Sequence edits in a minibinder against an Hsp90 ATPase activator homologue domain

The target is the Activator of Hsp90 ATPase homologue 1/2-like C-terminal domain-containing protein from Bacteroidota.

Target sequence: MEAVSFFPKLCTNTSAMTIEKTIEINTAPAKVWRVFTDPAVTKEMGGEYVSGWEPGSSFGWKGPDGNMYSNGVILELIPEQLLKHSLLEVQDPEILLSVITYQLIPHQDATLLAAKEELNYEVTEEQLRDAIEGWEIALRAVKDLAEKI

Starting binder, 94 residues: MRYLKISIFQLFIIYRQALALKNRGSSAKIPLKVRFSKSDKKTFEIDGVEFPFDASDDDDDDDDDDVVTLPLSADEVIRLFRAFKKKYKEKLKQ

Structure prediction before any mutation:
């Protein structure tokens, strides 16, 4: 048996890696949507998403210090169903980091929140695992907020 | 607002910035504004969870909470993110 999966160096191409995570949230899509759109809800996480809330408008997280910590553009928006936005490098907004898609799918009296992130930069397997765990924690935080409002 | 609360949302955002900077070999710093705890100014708080951070060993202003901007390297952000994940998982085990 031979190991044919060994490469002497990393790929030099742009990564096409995609992270997909889904969580069931025991409330209606309208309340889940407020976790993204309603500053009265997001203040529990120390900030708010700031956007014109239409395709082509900016989209980013404003932290508790009043500073913007991310830069992005809304690519698709269907209220209570779909939010797709870019994530740009703050120090160089011409650099696309990723595209993030949230889908809210009604499921009886609950909502399935499906998050997808399409990475536009290379990551190691360890870094990918870290990002997957980050998504799990972030989605849990969304669930917890949505279920208590 | 008397103090800053930093969340997984914000920390995960800057984590991605850190990975991008690290992967292209940039030495740029990522600013993170934090609030030190009242007791010793060697911890700060993210999402209600305190983390150790050694900003200064010789600081004798231990009784005053302060909001400071930490210029973090990409590696420091990555370590902070991993520490947060570990503490979050420990908190969930209750």
């Amino acid at each position: 048996m031979e190991a044919v999966s060994f490469f002497p160096k990393l790929c030099t191409n742009t990564s096409a890696m995609t992270i997909e995570k889904t969580i069931e949230i025991n409330t209606a899509p309208a309340k889940v949507w407020r976790v993204f759109t309603d500053p009265a809800v997001t203040k529990e996480m120390g900030g708010e998403y700031v956007s014109g809330w239409e395709p082509g408008s900016s989209f980013g997280w404003k932290g508790p210090d009043g500073n913007m910590y991310s830069n992005g553009v809304i690519l698709e928006l269907i209220p209570e169903q779909l939010l797709k936005h870019s994530l740009l490098e703050v120090q160089d907004p011409e650099i696309l980091l990723s595209v993030i898609t949230y889908q809210l799918i009604p499921h009886q009296d609950a909502t399935l929140l499906a998050a997808k992130e399409e990475l536009n930069y290379e990551v190691t397997e360890e870094q990918l695992r870290d990002a997957i765990e980050g998504w799990e924690i972030a989605l849990r935080a969304v669930k917890d907020l949505a279920e208590k409002i | 607002m008397r103090y800053l609360k930093i969340s997984i949302f914000q920390l995960f955002i800057i984590y991605r910035q850190a990975l991008a900077l690290k992967n292209r070999g940039s030495s740029a710093k990522i600013p993170l504004k934090v609030r030190f705890s009242k007791s010793d100014k060697k911890t700060f708080e993210i999402d209600g969870v305190e983390f150790p951070f050694d900003a200064s060993d010789d600081d004798d202003d231990d009784d005053d909470d302060d909001v400071v901007t930490l210029p973090l390297s990409a590696d420091e952000v990555i370590r902070l993110f991993r520490a947060f994940k570990k503490k979050y998982k420990e908190k969930l085990k209750q």

All structures and binding effects described here come from computed models of the complex, not from measurement.

1. The first mutant carries F12Y, Y15W, K29N and F84I, and the modelled interaction gets much weaker. In the binder's first helix, Tyr12 gives up phenylalanine's packing against target Ala131 and Trp135, while Trp15 trades a hydrogen bond to the target's Gln127 backbone for packing nearby. Ile84, in the second helix, no longer reaches target Ile137. The starting design remains the current lead.

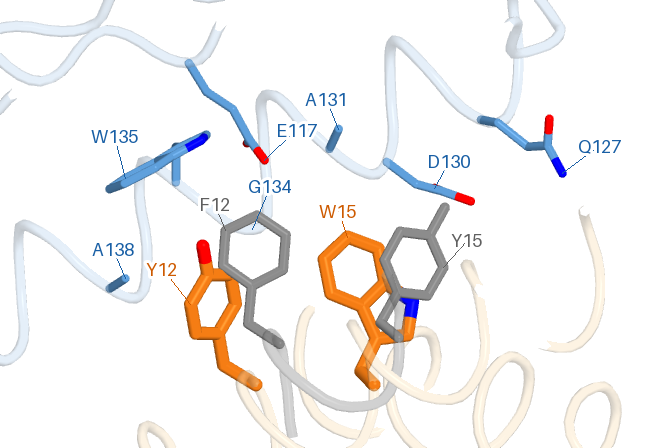
F12Y and Y15W near target Gln127, Ala131 and Trp135, with old side chains gray, new ones orange and target residues blue. The close-ups each come from a single predicted structure, whose polar contacts are dashed; the description keeps to bonds found in a majority of the models.

2. With F9M, Y15R, D47E and K85R, the modelled interface deteriorates sharply. Binder Phe9 spans target Met45, Trp61, Ala138 and Val142, whereas methionine holds only Met45 and Trp61. Binder Arg15 loses the bond to target Gln127. Arg85 preserves the salt bridges to target Asp130 and Glu133, so the first-helix edits are the likelier cause.

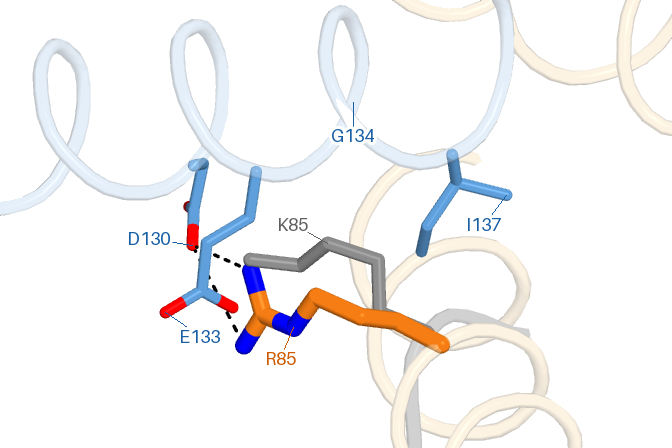
K85R beside target Asp130, Glu133 and Ile137.

3. Combining I8E, Q17A, L21F and R24K makes the modelled interaction far weaker. Binder Ala17 cannot form glutamine's hydrogen bonds to the backbone of target Leu88 and Val90. Lys24 keeps its charge but not the salt bridge to target Glu89, and Glu8 places an acid against the target's nonpolar Ile137. Any of these could contribute.

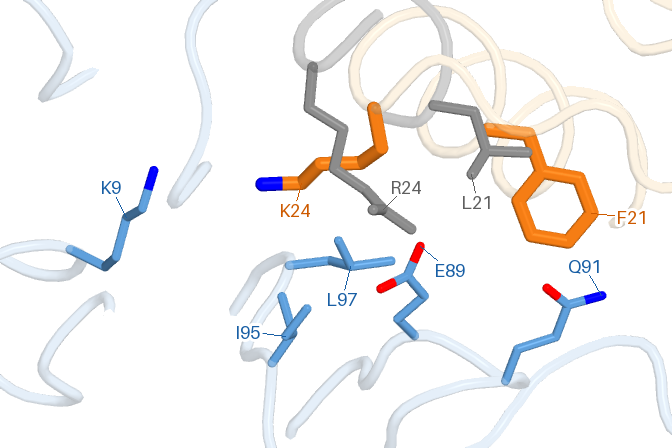
R24K and L21F near target Glu89, Gln91, Ile95 and Leu97.

4. The edits I13L, L21R, K22E and L92V leave the modelled interface essentially unchanged. Binder Leu13 fits against target Trp61, Tyr69 and Ser70 as isoleucine does, and also reaches Leu87. Binder Arg21 adds a salt bridge to target Glu89, without net benefit to the mutant. The current lead stands.

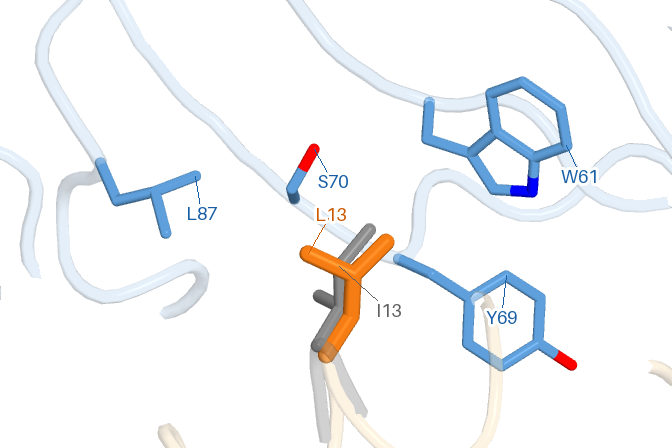
I13L among target Trp61, Tyr69, Ser70 and Leu87.

5. A large deterioration of the modelled interface follows I8V, F12Y, N23Y and R24S. This time binder Tyr12 retains its packing and hydrogen-bonds to target Trp135, and Val8 still meets target Ile137. The evident losses lie farther along the binder helix, where Tyr23 forfeits asparagine's bond to the target's Glu122 backbone and Ser24 cannot pair with target Glu89.

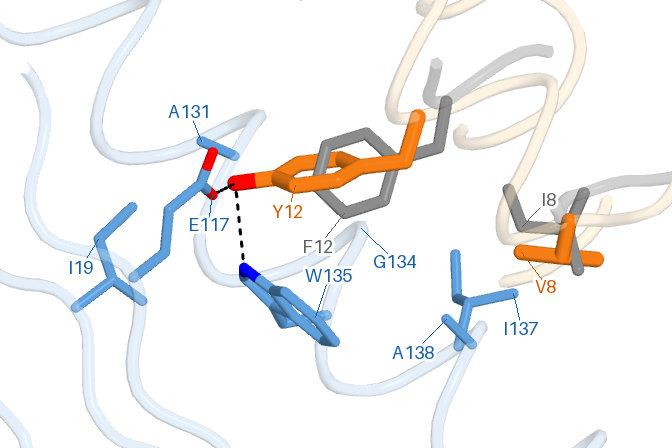
F12Y and I8V near target Ala131, Gly134, Trp135 and Ile137.

6. For D47L, F81I, F84S and L92M, the modelled interaction holds about steady. The binder shifts its pose, with Leu47 now lying against target Pro64, Asp65 and Tyr69, and Met92 against target Arg140. Replacing the second-helix phenylalanines removes their contacts with target Asp130 and Ile137. Gains and losses may cancel, and the edits are not kept.

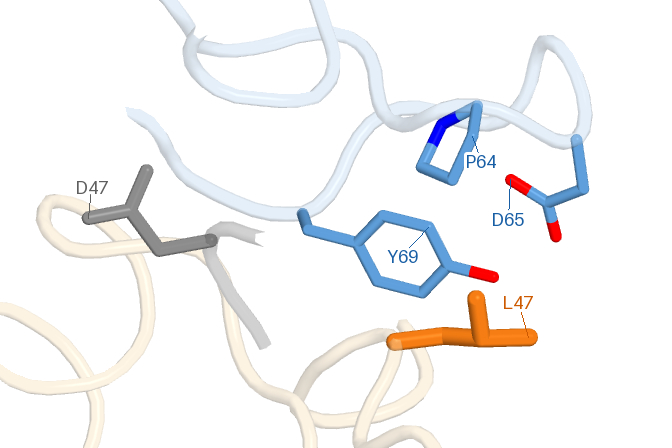
D47L near target Pro64, Asp65 and Tyr69, with the old binder laid onto the new pose.

7. The mutant with Q10E, Y15F, Q17R and K89F improves the modelled interface. Binder Glu10 adds a hydrogen bond to target Trp61, whose ring NH suits a carboxylate. Phe15 exchanges tyrosine's hydrogen bond for packing against target Asp130 and Ala131. Arg17 bonds to the target's Tyr69 backbone while staying against Val90, and Phe89 replaces a salt bridge with packing on target Glu133 and Ile137. The credit is shared, and this mutant becomes the current lead.

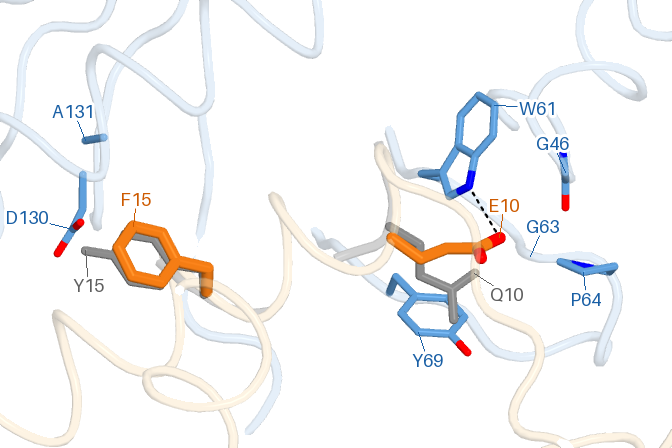
Q10E and Y15F with target Trp61, Tyr69, Asp130 and Ala131.

8. Introducing F15R, L19A, A20I and F89L weakens the modelled interaction. Each edited binder residue sheds a target partner: Arg15 loses Asp130, Ala19 loses Tyr121, Ile20 loses Leu97 and Leu89 loses Glu133. Even the larger side chain at position 20 touches less than alanine, suggesting that fit matters more there than nonpolar bulk.

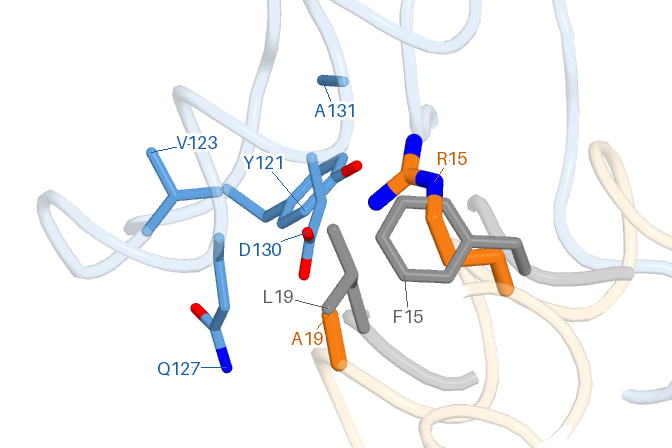
F15R and L19A near target Tyr121, Gln127, Asp130 and Ala131.

9. The modelled interface deteriorates with F9L, F12H, A20E and Y88E. Binder Leu9 meets target Tyr49 and Trp61 but leaves Met45, Ala138 and Val142, and His12 retains only target Trp135. Glu20 and Glu88 stay in contact, yet put charge beside target Leu97 and Ile137 respectively. Poorer coverage of nonpolar surface is a plausible cause.

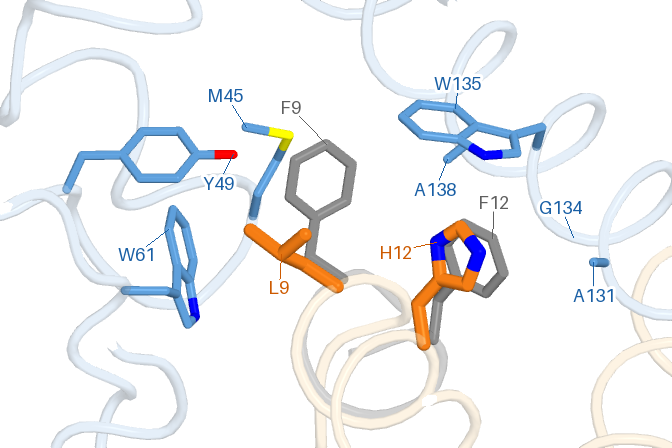
F9L and F12H among target Met45, Tyr49, Trp61, Trp135 and Ala138.

10. After F9Y, F12N, K29Y and F84K, the modelled interaction is about as strong as before. Binder Tyr9 keeps most of phenylalanine's packing, including target Ala138, and adds a hydrogen bond to target Tyr49. Asn12 substitutes a bond to the target's Gly134 backbone for broad ring contact. Lys84 does not engage the target, so an aromatic residue seems dispensable there. The current lead is retained.

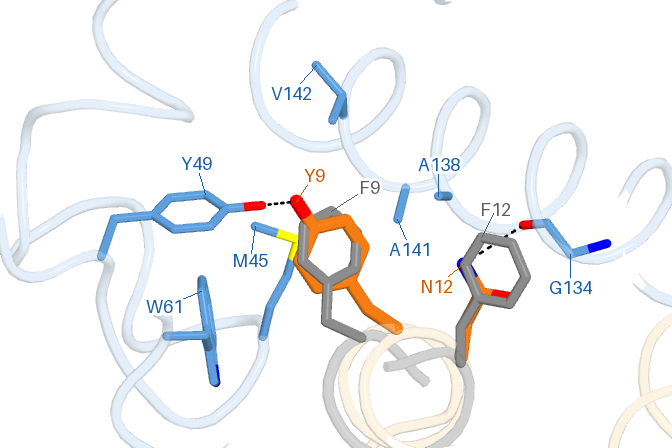
F9Y and F12N with target Met45, Tyr49, Trp61, Gly134 and Ala138.

11. F9L, N23V, K29Y and F81L together make the modelled interaction much weaker. Binder Leu9 again misses target Ala138, and now Trp61 too. Val23 touches target Tyr121 but has no amide to bond with Gln127 or the Glu122 backbone. Tyr29 loses a backbone hydrogen bond to target Gln91, and Leu81 only grazes the helix around target Asp130.

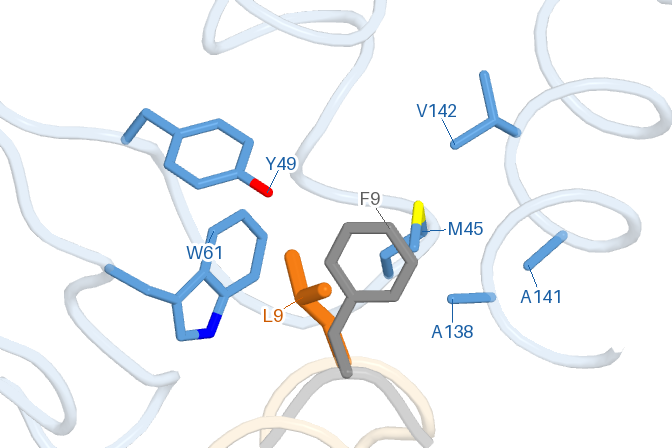
F9L near target Met45, Tyr49, Trp61 and Ala138.

12. Little changes in the modelled interface with I8S, F12V, R24T and F89M. Binder Val12 finds nonpolar contacts at target Gly134, Ile137 and Ala138, while Ser8 and Met89 largely withdraw. Thr24 gives up the salt bridge to target Glu89, which therefore appears not to be essential. New contacts from binder Glu10 to target Gly46 and Gly47 may compensate. The current lead stays.

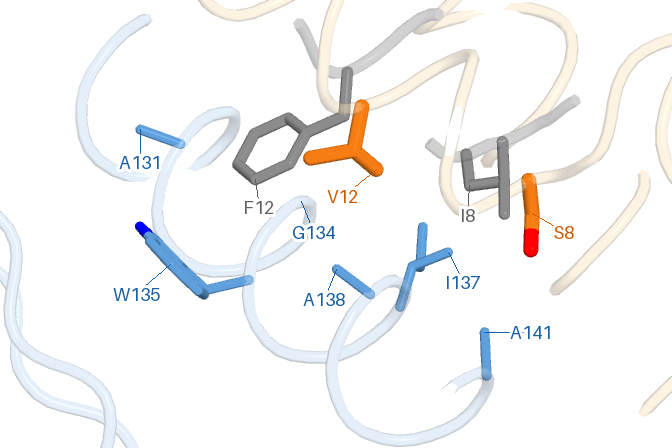
F12V and I8S beside target Gly134, Trp135, Ile137 and Ala138.

13. With S7P, F9I, R16Q and P31K, the modelled interaction gets stronger. Binder Pro7, just before the first helix, trades a hydrogen bond for packing against target Met45 and Trp61, which phenylalanine at position 9 had covered. Ile9 keeps target Ala138 and reaches Tyr102, so the pair may divide this nonpolar surface between them. Gln16 replaces a salt bridge to target Glu117 with a hydrogen bond, and Lys31 makes little contact. All four edits pass into the current lead.

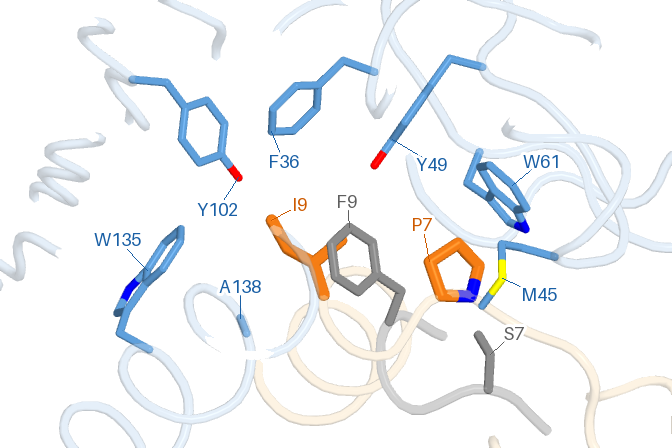
F9I and S7P among target Met45, Trp61, Tyr102 and Ala138.

14. The set I6L, L21V, F81I and R82K brings a marked deterioration of the modelled interface. Binder Leu6 still meets target Tyr69, and Lys82 preserves the salt bridges to target Glu126 and Asp130. Ile81 loses target Gly134, and the binder's Ile14 and Arg17 detach from target Tyr69. Since F81I was tolerated in mutant 6, in another pose, its share is uncertain.

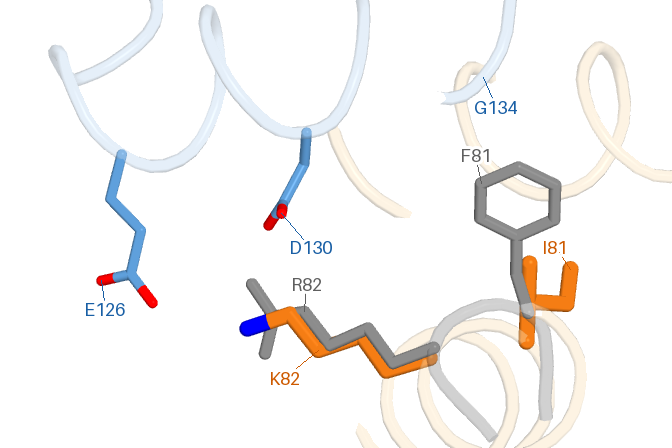
R82K and F81I near target Glu126, Asp130 and Gly134.

15. I6L, R17Q, A28S and K85R leave the modelled interaction at about the same strength. Binder Gln17 hydrogen-bonds to the backbone of target Tyr69 and Val90, and Arg85 maintains the salt bridges to target Asp130 and Glu133. Both edits preserve the polar chemistry of their sites, which probably explains the tolerance. The current lead is unchanged.

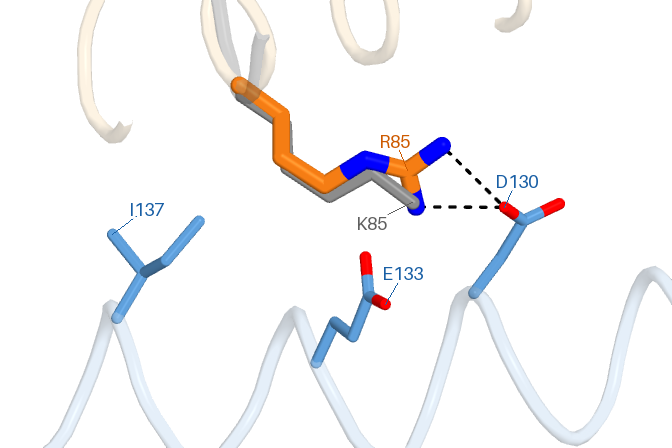
K85R with target Asp130, Glu133 and Ile137.

16. The modelled interface deteriorates greatly under K5T, I14F, L32V and F81R. Binder Thr5 scarcely reaches target Met45 and Gly46, where lysine had rested. Phe14 loses isoleucine's contact with target Tyr69, and the bond from binder Arg17 to that residue also disappears. Arg81 exchanges packing on target Gly134 for a bond to the Asp130 backbone, which evidently does not offset the losses.

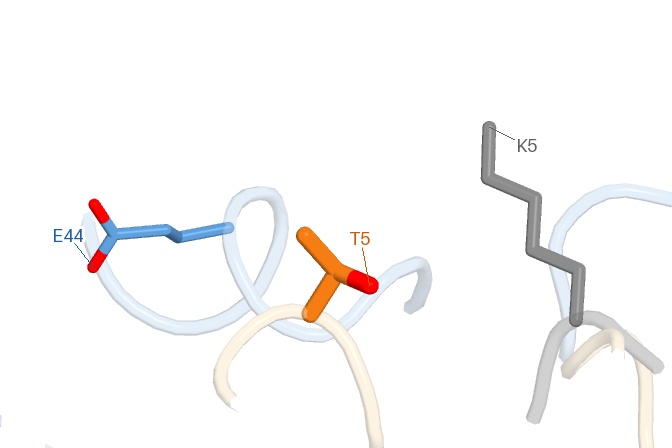
K5T near target Glu44, with the old binder laid onto the new pose.

17. With R17L, A20S, K29Q and K85N, the modelled interaction gets weaker. Binder Leu17 has no side-chain donor for the target's Tyr69 backbone, Ser20 loses target Leu97, and Gln29 leaves target Gln91. Neutral Asn85 bonds to the target's Asp130 backbone but cannot replace lysine's salt bridges. The loss of polar anchors on both binder helices probably contributes.

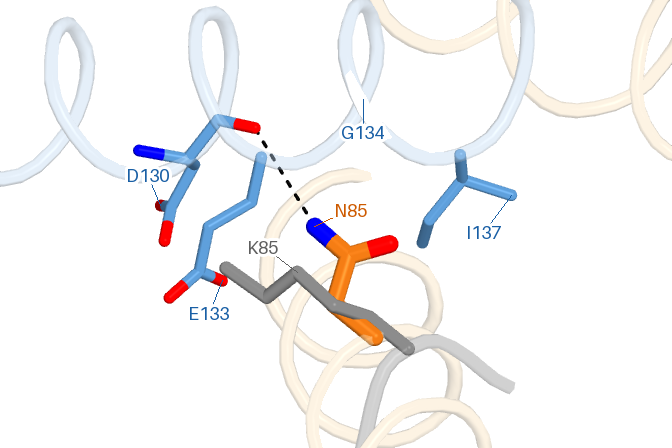
K85N beside target Asp130, Glu133 and Ile137.

The best design overall is mutant 13, which combines Q10E, Y15F, Q17R and K89F with S7P, F9I, R16Q and P31K. Its predicted interface is confident and improves on the starting one.

Final sequence: MRYLKIPIIELFIIFQRALALKNRGSSAKIKLKVRFSKSDKKTFEIDGVEFPFDASDDDDDDDDDDVVTLPLSADEVIRLFRAFKKKYFEKLKQ

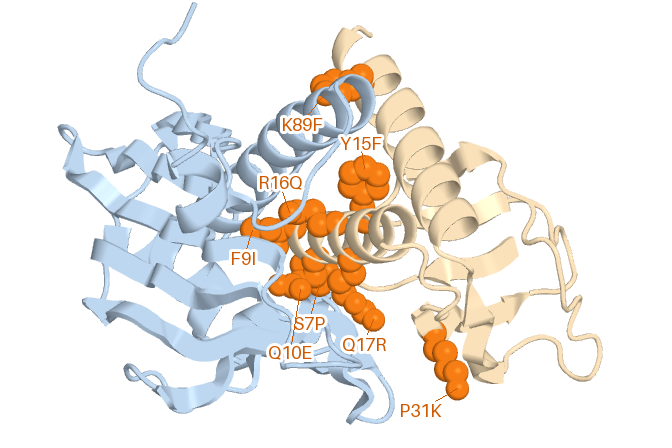
The whole final complex, with the target pale blue, the binder pale orange and side chains that differ from the start as orange spheres.

The predictions favor a binder whose first helix covers the target's nonpolar surface, although edits made in groups leave individual contributions uncertain. Binder Pro7 and Ile9 suit target Met45, Trp61, Tyr102 and Ala138, while Ile13 and Ile14 meet target Leu87 and Tyr69. Phenylalanine serves at binder positions 12 and 15, against the target helix from Asp130 to Trp135, though position 12 also accepts valine or asparagine. Small Ala20 fits beside target Leu97 and Tyr121.

Polar anchors complete the modelled fit. Binder Glu10 bonds to target Tyr49 and Ser70 in the final model, Gln16 to Glu117, and Asn23 to Glu122 and Gln127. Position 17 favors a long hydrogen-bond donor, arginine or glutamine, for the target backbone. On the second helix, the predictions favor positive charges at 82 and 85 facing target Glu126, Asp130 and Glu133, with aromatic residues at 81, 88 and 89 against target Gly134 and Ile137.

The choices to avoid are those found only in mutants with weaker predicted binding, notably leucine or methionine at binder position 9, tyrosine or histidine at 12, arginine or tryptophan at 15, nonpolar residues at 17, larger residues at 20, and loss of the amide at 23.